The target was a dehydratase, and the binder was a 91-residue helical miniprotein.

Target sequence: MTIVEKYWDDAREGDTCTSPNYVVTKERILAYADLTGDHTPVHVDEEYANASHFGCLVAHGLFGLSIADGLKTQSDYRFLPGMSLGWTWDFLLPIKVGDVLHVKFRVGSMRASKSRPDWGIVVLPSELINQDGQVVQRGEHRLMVPRRPEAL

Starting binder: MSRERIREQLEVQARAMGYADADEELEILRELMEPEAYERLLETDDLLQVAYQASMIHAMRSPRPPTREEARESLRIAVEAYDRSGFYRNR

Modelled complex:
Amino acid sequence: MTIVEKYWDDAREGDTCTSPNYVVTKERILAYADLTGDHTPVHVDEEYANASHFGCLVAHGLFGLSIADGLKTQSDYRFLPGMSLGWTWDFLLPIKVGDVLHVKFRVGSMRASKSRPDWGIVVLPSELINQDGQVVQRGEHRLMVPRRPEAL
Amino acid sequence: MSRERIREQLEVQARAMGYADADEELEILRELMEPEAYERLLETDDLLQVAYQASMIHAMRSPRPPTREEARESLRIAVEAYDRSGFYRNR
């Protein structure tokens, strides 16, 4: 699949994209726990988690955001390198061992900067979705993206 | 998110917490909240956040499914945290 990275000027409000899938495994959850140091039992203690109302290990909330961000880098809709300005992110359902996740995102608001004519801001509403079509997490990714030289 | 989608997700989580359905959990929320705050919650996806937080609050404190009283207490804690965040004032 051929991918052409986009300038700000090449995107249109309402453009949409669906990322590839990501499989949530026990090993990946445990690796995240080790990386971050968050060893709260529901994330790392299988006996504890299996006894809970979840019935299995569940991932950290920020594991989901990290995966969503990574999945966007693997998508067919990508901007030229710029600056990630930040995220707002909400947690709606647990992420469970065995889940298969993907991100759906769209181009929301776009704003060119008059004081920085070679950059534009784009807001990307994003949803992290499991195998059952349920939105487990969602929010917005804010980017600063290069503008086409000829638009300047 | 559509209201239909919100309700479907709430239904799944409510049953996991031991409620008969989403309506039972919503009635408890209505009892726990000021009427205007409850109505505003219903108009936003914040409903799913509150339900999720209650679910996690219990799971972080006990390895067992909640009793009805424990589920209510987890909702009360989640609502109290939500209210203190100021979500209602300018929405």

The target site was formed largely by loops. One part presented Tyr48, Ser52, His53 and Phe54. Another offered the hydrophobic run from Phe91 to Pro94, with Asp90, Arg138 and the Gly133 to Val135 loop nearby. The binder met this surface with helix 1, helix 4 and the loop following helix 4. All structures and binding outcomes described here came from computational prediction, not measurement.

## Variant 1

M17L ranked worse than the starting design, the first incumbent. Met17, in binder helix 1, had packed against target His53, and with leucine no reliable pose emerged. A shorter, branched side chain may have fitted the histidine ring less well than flexible methionine.

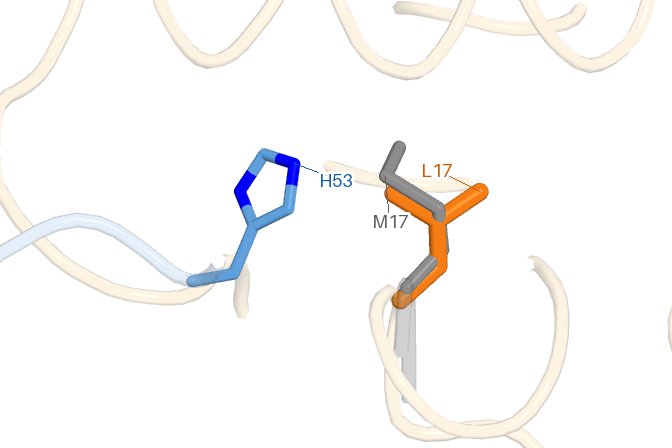
M17L beside target His53, with the old side chain in gray, the new one in orange and the target in blue. The close-ups each come from a single predicted structure, whose polar contacts are dashed; the text counts only contacts that most of the models share.

## Variant 2

L48F was computed to be unfavorable. In binder helix 4, phenylalanine lay against target Leu92 as leucine had, and binder Gln49 gained a hydrogen bond to target Asp90. These contacts did not explain the decline.

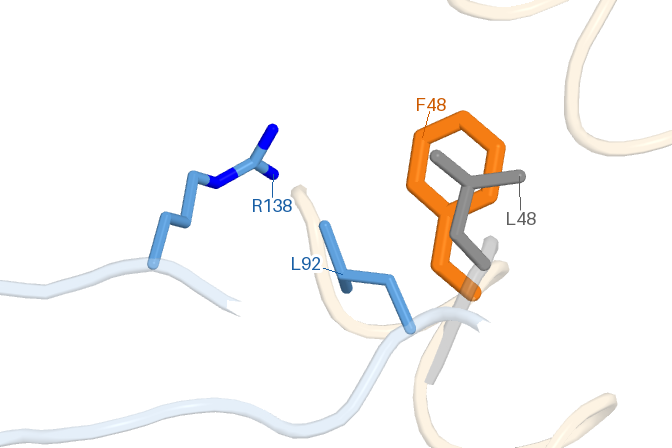
L48F with target Leu92 and Arg138.

## Variant 3

P63L ranked far lower. Pro63, in the binder loop after helix 4, had rested on target Tyr48 and formed a main-chain hydrogen bond with target Ser52. The variant could not be placed with confidence. Proline restricts backbone rotation, so it may have held the loop in shape for both interactions.

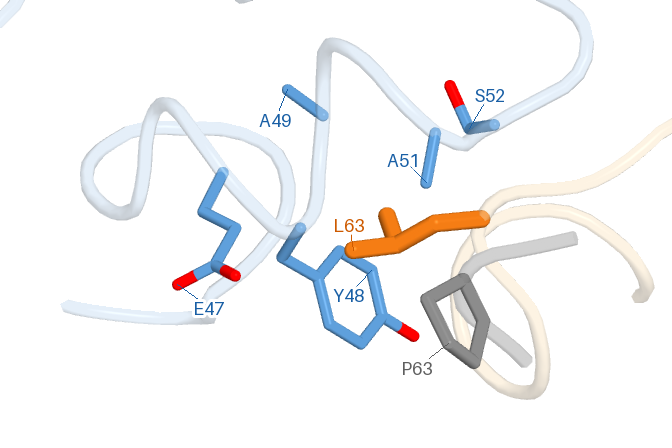
P63L laid onto the earlier design's pose, near target Tyr48, Ala51 and Ser52.

## Variant 4

Together, Q13R, R61T, P63G and R64K were disfavored by the calculation. Binder Arg13 kept the packing on target Leu93, while positions 61 and 64 remained peripheral. Gly63 preserved the backbone bond to target Ser52 but, lacking a side chain, lost the packing on target Tyr48. Binder Ser55 also lost a hydrogen bond to target His53. Either loss could have contributed.

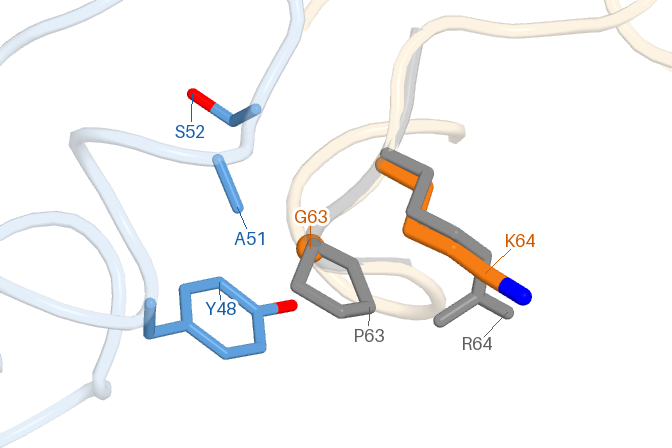
P63G and R64K with target Tyr48, Ala51 and Ser52.

## Variant 5

The combination of Q9L, V12S, Y52L and S62V ranked far worse and gave no dependable pose. Binder Gln9 had hydrogen-bonded to the backbone of target Val135, which a leucine side chain cannot do. Binder Tyr52 had covered target Phe91 through Pro94, a broad patch for leucine to span. These were plausible causes, though the edits at lightly engaged Val12 and at Ser62, whose backbone had bonded to target Tyr48, could not be excluded.

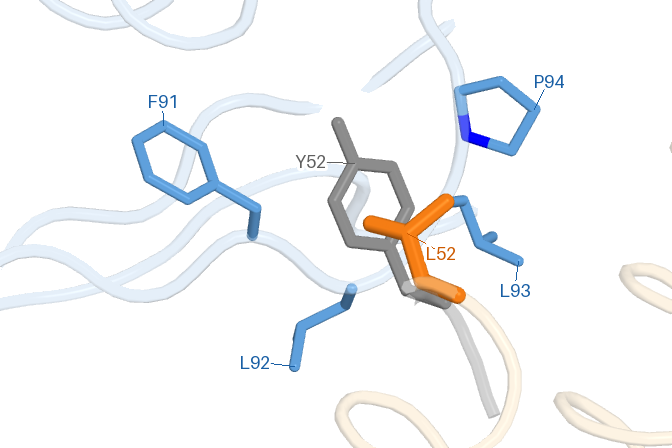
Y52L with target Phe91, Leu92, Leu93 and Pro94.

## Variant 6

A16P ranked better and became the incumbent. In binder helix 1, alanine had only grazed target His53, whereas proline packed against it. Binder Gln13 gained a hydrogen bond to the backbone of target Leu92, and binder Gln49 packed on that leucine, although binder Gln9 lost its packing on target Gln134. Proline often disrupts helices, but here it may have adjusted the helix to suit the site.

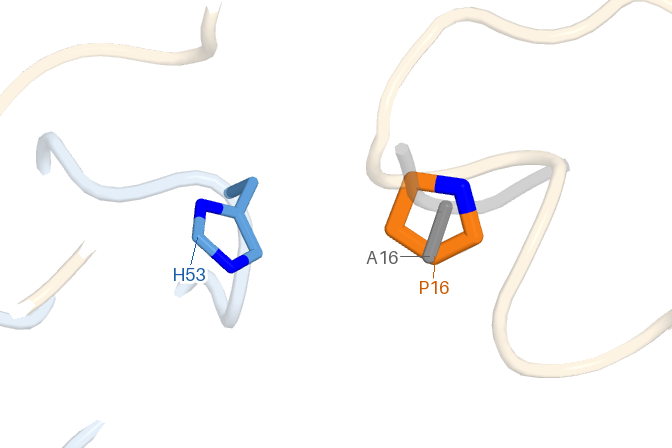
A16P with target His53.

## Variant 7

Q9M, Q13N, S55A and R64L were jointly predicted to be strongly deleterious, and the pose became uncertain. Binder Gln9 and Gln13 had bonded to the target backbone at Val135 and Leu92, and binder Ser55 to target His53, while Arg64 was marginal. Methionine and alanine lack the original polar groups, and asparagine has less reach than glutamine, so several hydrogen bonds may have failed at once.

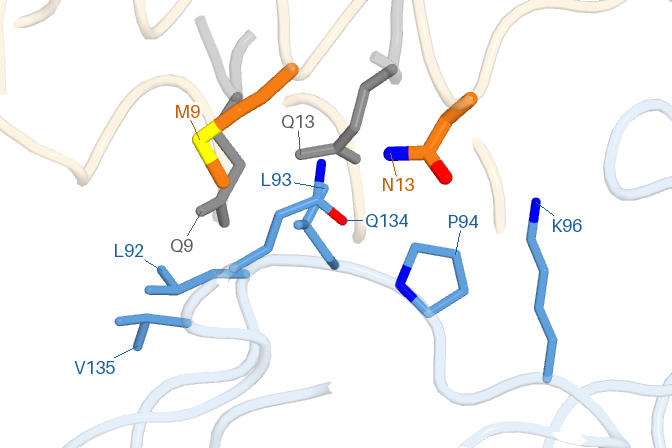
Q13N and Q9M with target Leu92, Leu93, Gln134 and Val135.

## Variant 8

With D45S, Q49R, Y52F and F87R, the design ranked higher, and all four edits were carried forward. In binder helix 4, Ser45 replaced a salt bridge to target Arg138 with a hydrogen bond. Arg49 gave up packing on target Leu92 but formed a salt bridge with target Asp90, which also lay near the like-charged binder Asp46. Phe52 kept tyrosine's contacts and added target Phe54, while Arg87 made no lasting contact.

Better charge pairing and a fully nonpolar ring on a hydrophobic patch were reasonable explanations, but no edit could be credited alone.

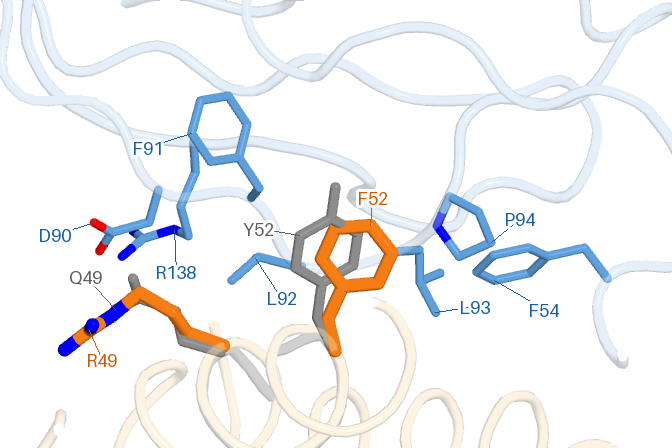
Y52F and Q49R with target Phe54, Asp90 and Phe91 through Pro94.

## Variant 9

The variant carrying R5Y, M17T, L48Y and M60Y ranked far below the incumbent, with no trustworthy pose. Binder Arg5 had bonded to the backbone of target Gly133, and Met60 had only brushed target Thr40 and Tyr48. Binder Met17 and Leu48, which had packed on target His53 and Leu92, had each already proved sensitive to a single edit, so their replacement may have contributed.

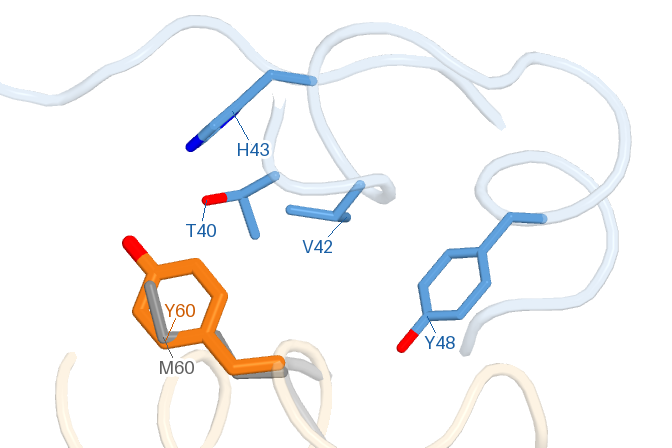
M60Y with target Thr40, Val42, His43 and Tyr48.

## Variant 10

L48P, R49K, F52W and M56A were strongly disfavored as a set, and no pose was well supported. All four lay on the contact face of binder helix 4, which had met target Leu92, Asp90 and Phe54. Lysine conserved the positive charge, but proline could have distorted the helix, tryptophan could have crowded the hydrophobic patch, and alanine offered little to pack on target Phe54.

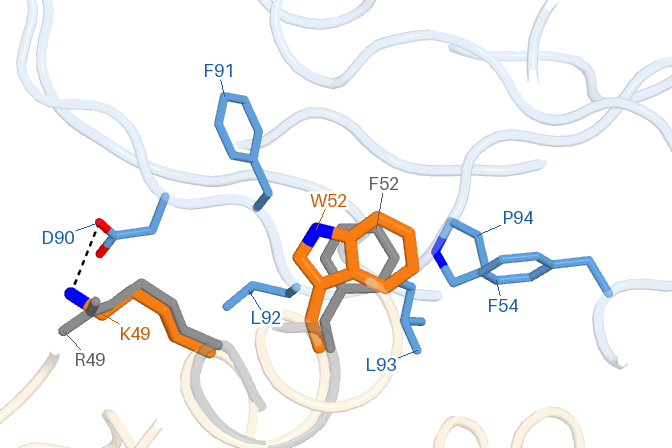
F52W and R49K with target Phe54, Asp90 and Phe91 through Pro94.

## Variant 11

E8A, A37I, P65K and D83L were computed to be favorable together and passed into the incumbent. Only binder position 65 steadily touched the target: lysine kept proline's packing on target His53 but lost that on target Ser52. Elsewhere, binder Met60 settled against target Thr40, and binder Arg87 formed a salt bridge with target Asp90. The benefit may have been indirect, perhaps because removing two acidic residues altered the binder's charge or local structure.

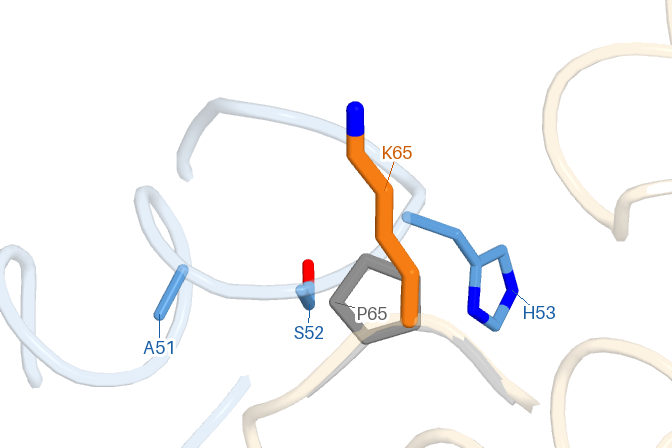
P65K with target Ala51, Ser52 and His53.

## Variant 12

Combining M1W, Q9N, F52W and M60Y gave a far lower rank. Binder Trp1 added packing on target Leu92 and Arg138, and binder Tyr60 reached target Val42. However, the shorter Asn9 lost the bond to target Val135, binder Trp52 lost target Phe54 and Pro94, and binder Arg5 no longer bonded to target Gly133. The new peripheral packing apparently did not compensate.

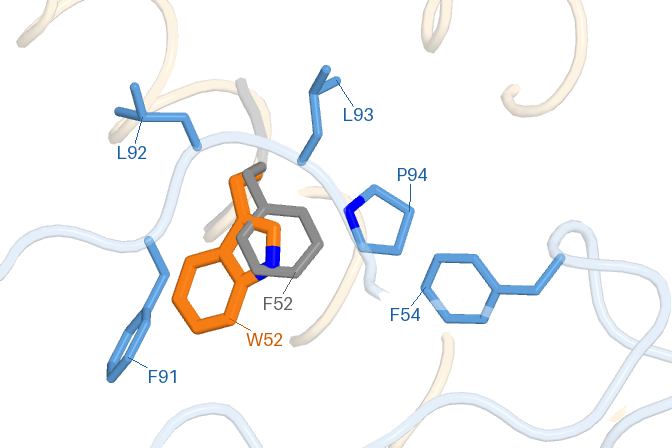
F52W with target Phe54 and Phe91 through Pro94.

## Variant 13

R87M ranked worse. Arg87, in a loop near the binder's C terminus, had paired with target Asp90, whereas uncharged methionine made no sustained contact. The hydrogen bond from binder Ser45 to target Arg138 also disappeared. This single edit suggested that the positive charge was useful, possibly because it offset repulsion between binder Asp46 and target Asp90.

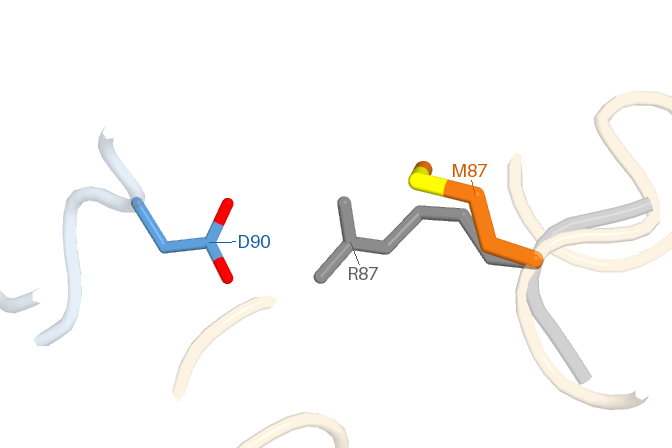
R87M with target Asp90.

## Variant 14

P63W was predicted to be highly deleterious. Tryptophan still packed on target Tyr48, but the backbone bond to target Ser52 was gone. A bulky ring without proline's backbone constraint may have displaced the binder loop.

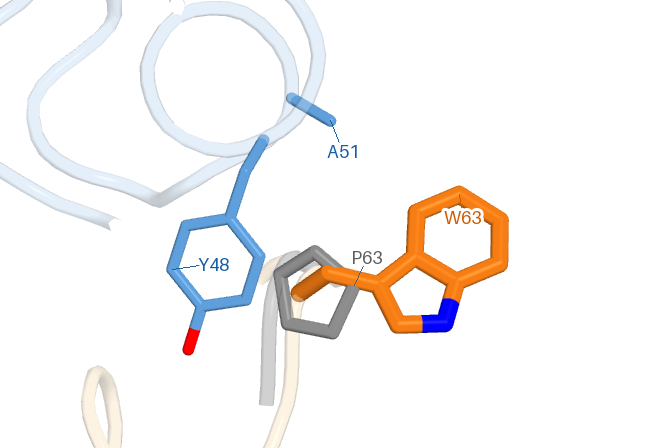
P63W with target Tyr48 and Ala51.

## Variant 15

Q9E, P16V, F52M and S62A together ranked much worse. Binder Met52 and Ala62 retained their predecessors' contacts, and Val16 packed on target His53, which proline by then only skimmed. Binder Glu9 bonded to target Gln134 but lost target Val135, perhaps because a carboxylate cannot donate a hydrogen bond as an amide can. Binder Arg5 and Met60 also lost target Gly133 and Thr40, respectively. Poorer anchoring of helix 1 was one possible cause.

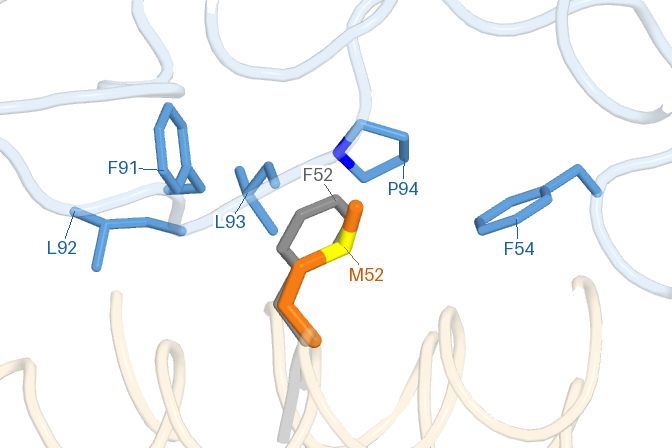
F52M with target Phe54 and Phe91 through Pro94.

## Variant 16

The calculation strongly disfavored P63K. Lysine kept both the packing on target Tyr48 and the backbone bond to target Ser52, so the contacts did not account for the result. Every replacement of binder Pro63 had ranked lower, consistent with a role for its rigid ring in shaping the loop.

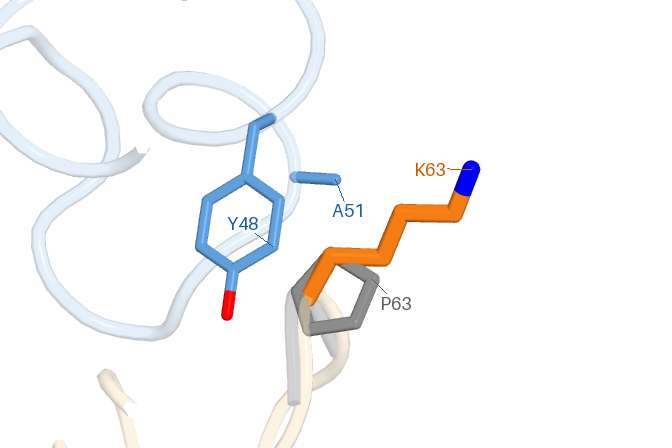
P63K with target Tyr48 and Ala51.

## Variant 17

Q9A, L48A, F52R and M60Y were computed to be highly unfavorable in combination, and the complex could not be modelled confidently. The alanines removed the binder side chains that had engaged target Val135 and Leu92, and Tyr60 enlarged the one beside target Thr40. Arg52 put a charge where phenylalanine had covered the hydrophobic patch, probably a costly exchange, though it was not tested alone.

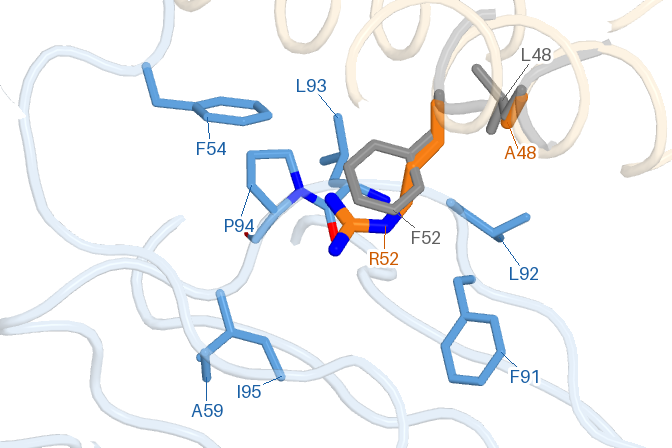
F52R and L48A laid onto the earlier design's pose, near target Phe54 and Phe91 through Pro94.

## The final design and the target's preferences

Variant 11 was the best design. It carried E8A, A16P, A37I, D45S, Q49R, Y52F, P65K, D83L and F87R, ranked far better than the start, and had a confidently predicted interface.

Final binder: MSRERIRAQLEVQARPMGYADADEELEILRELMEPEIYERLLETSDLLRVAFQASMIHAMRSPRKPTREEARESLRIAVEAYLRSGRYRNR

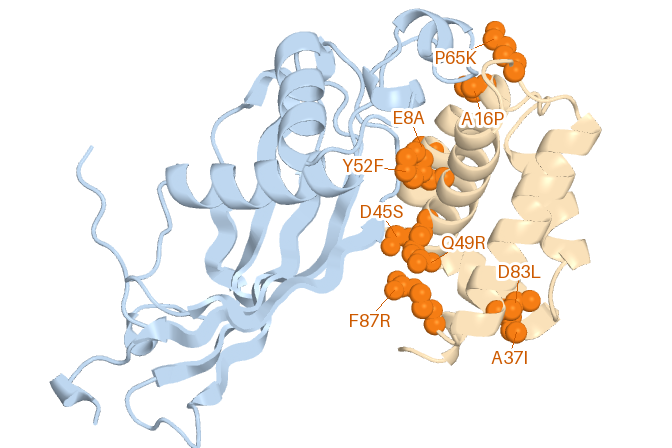
The final complex, with the target in pale blue, the binder in pale orange and side chains that differ from the start as orange spheres.

Single edits gave the clearest lessons. The predictions favored binder Pro63 against target Tyr48 and Ser52, Met17 and Pro16 near target His53, leucine over phenylalanine at binder position 48 against target Leu92, and a positively charged Arg87 beside target Asp90.

Grouped edits gave more tentative guidance. They favored binder Phe52 across target Phe54 and Phe91 through Pro94, and a further arginine, binder Arg49, at target Asp90. They also favored keeping the polar side chains of binder Arg5, Gln9 and Gln13, which bonded to the target backbone.

The changes to avoid, according to the predictions, were replacing binder Pro63, neutralizing Arg87 and substituting Met17 or Leu48. Losing Gln9, or placing tryptophan, arginine or an aliphatic side chain at binder position 52, also accompanied large declines, though always alongside other edits.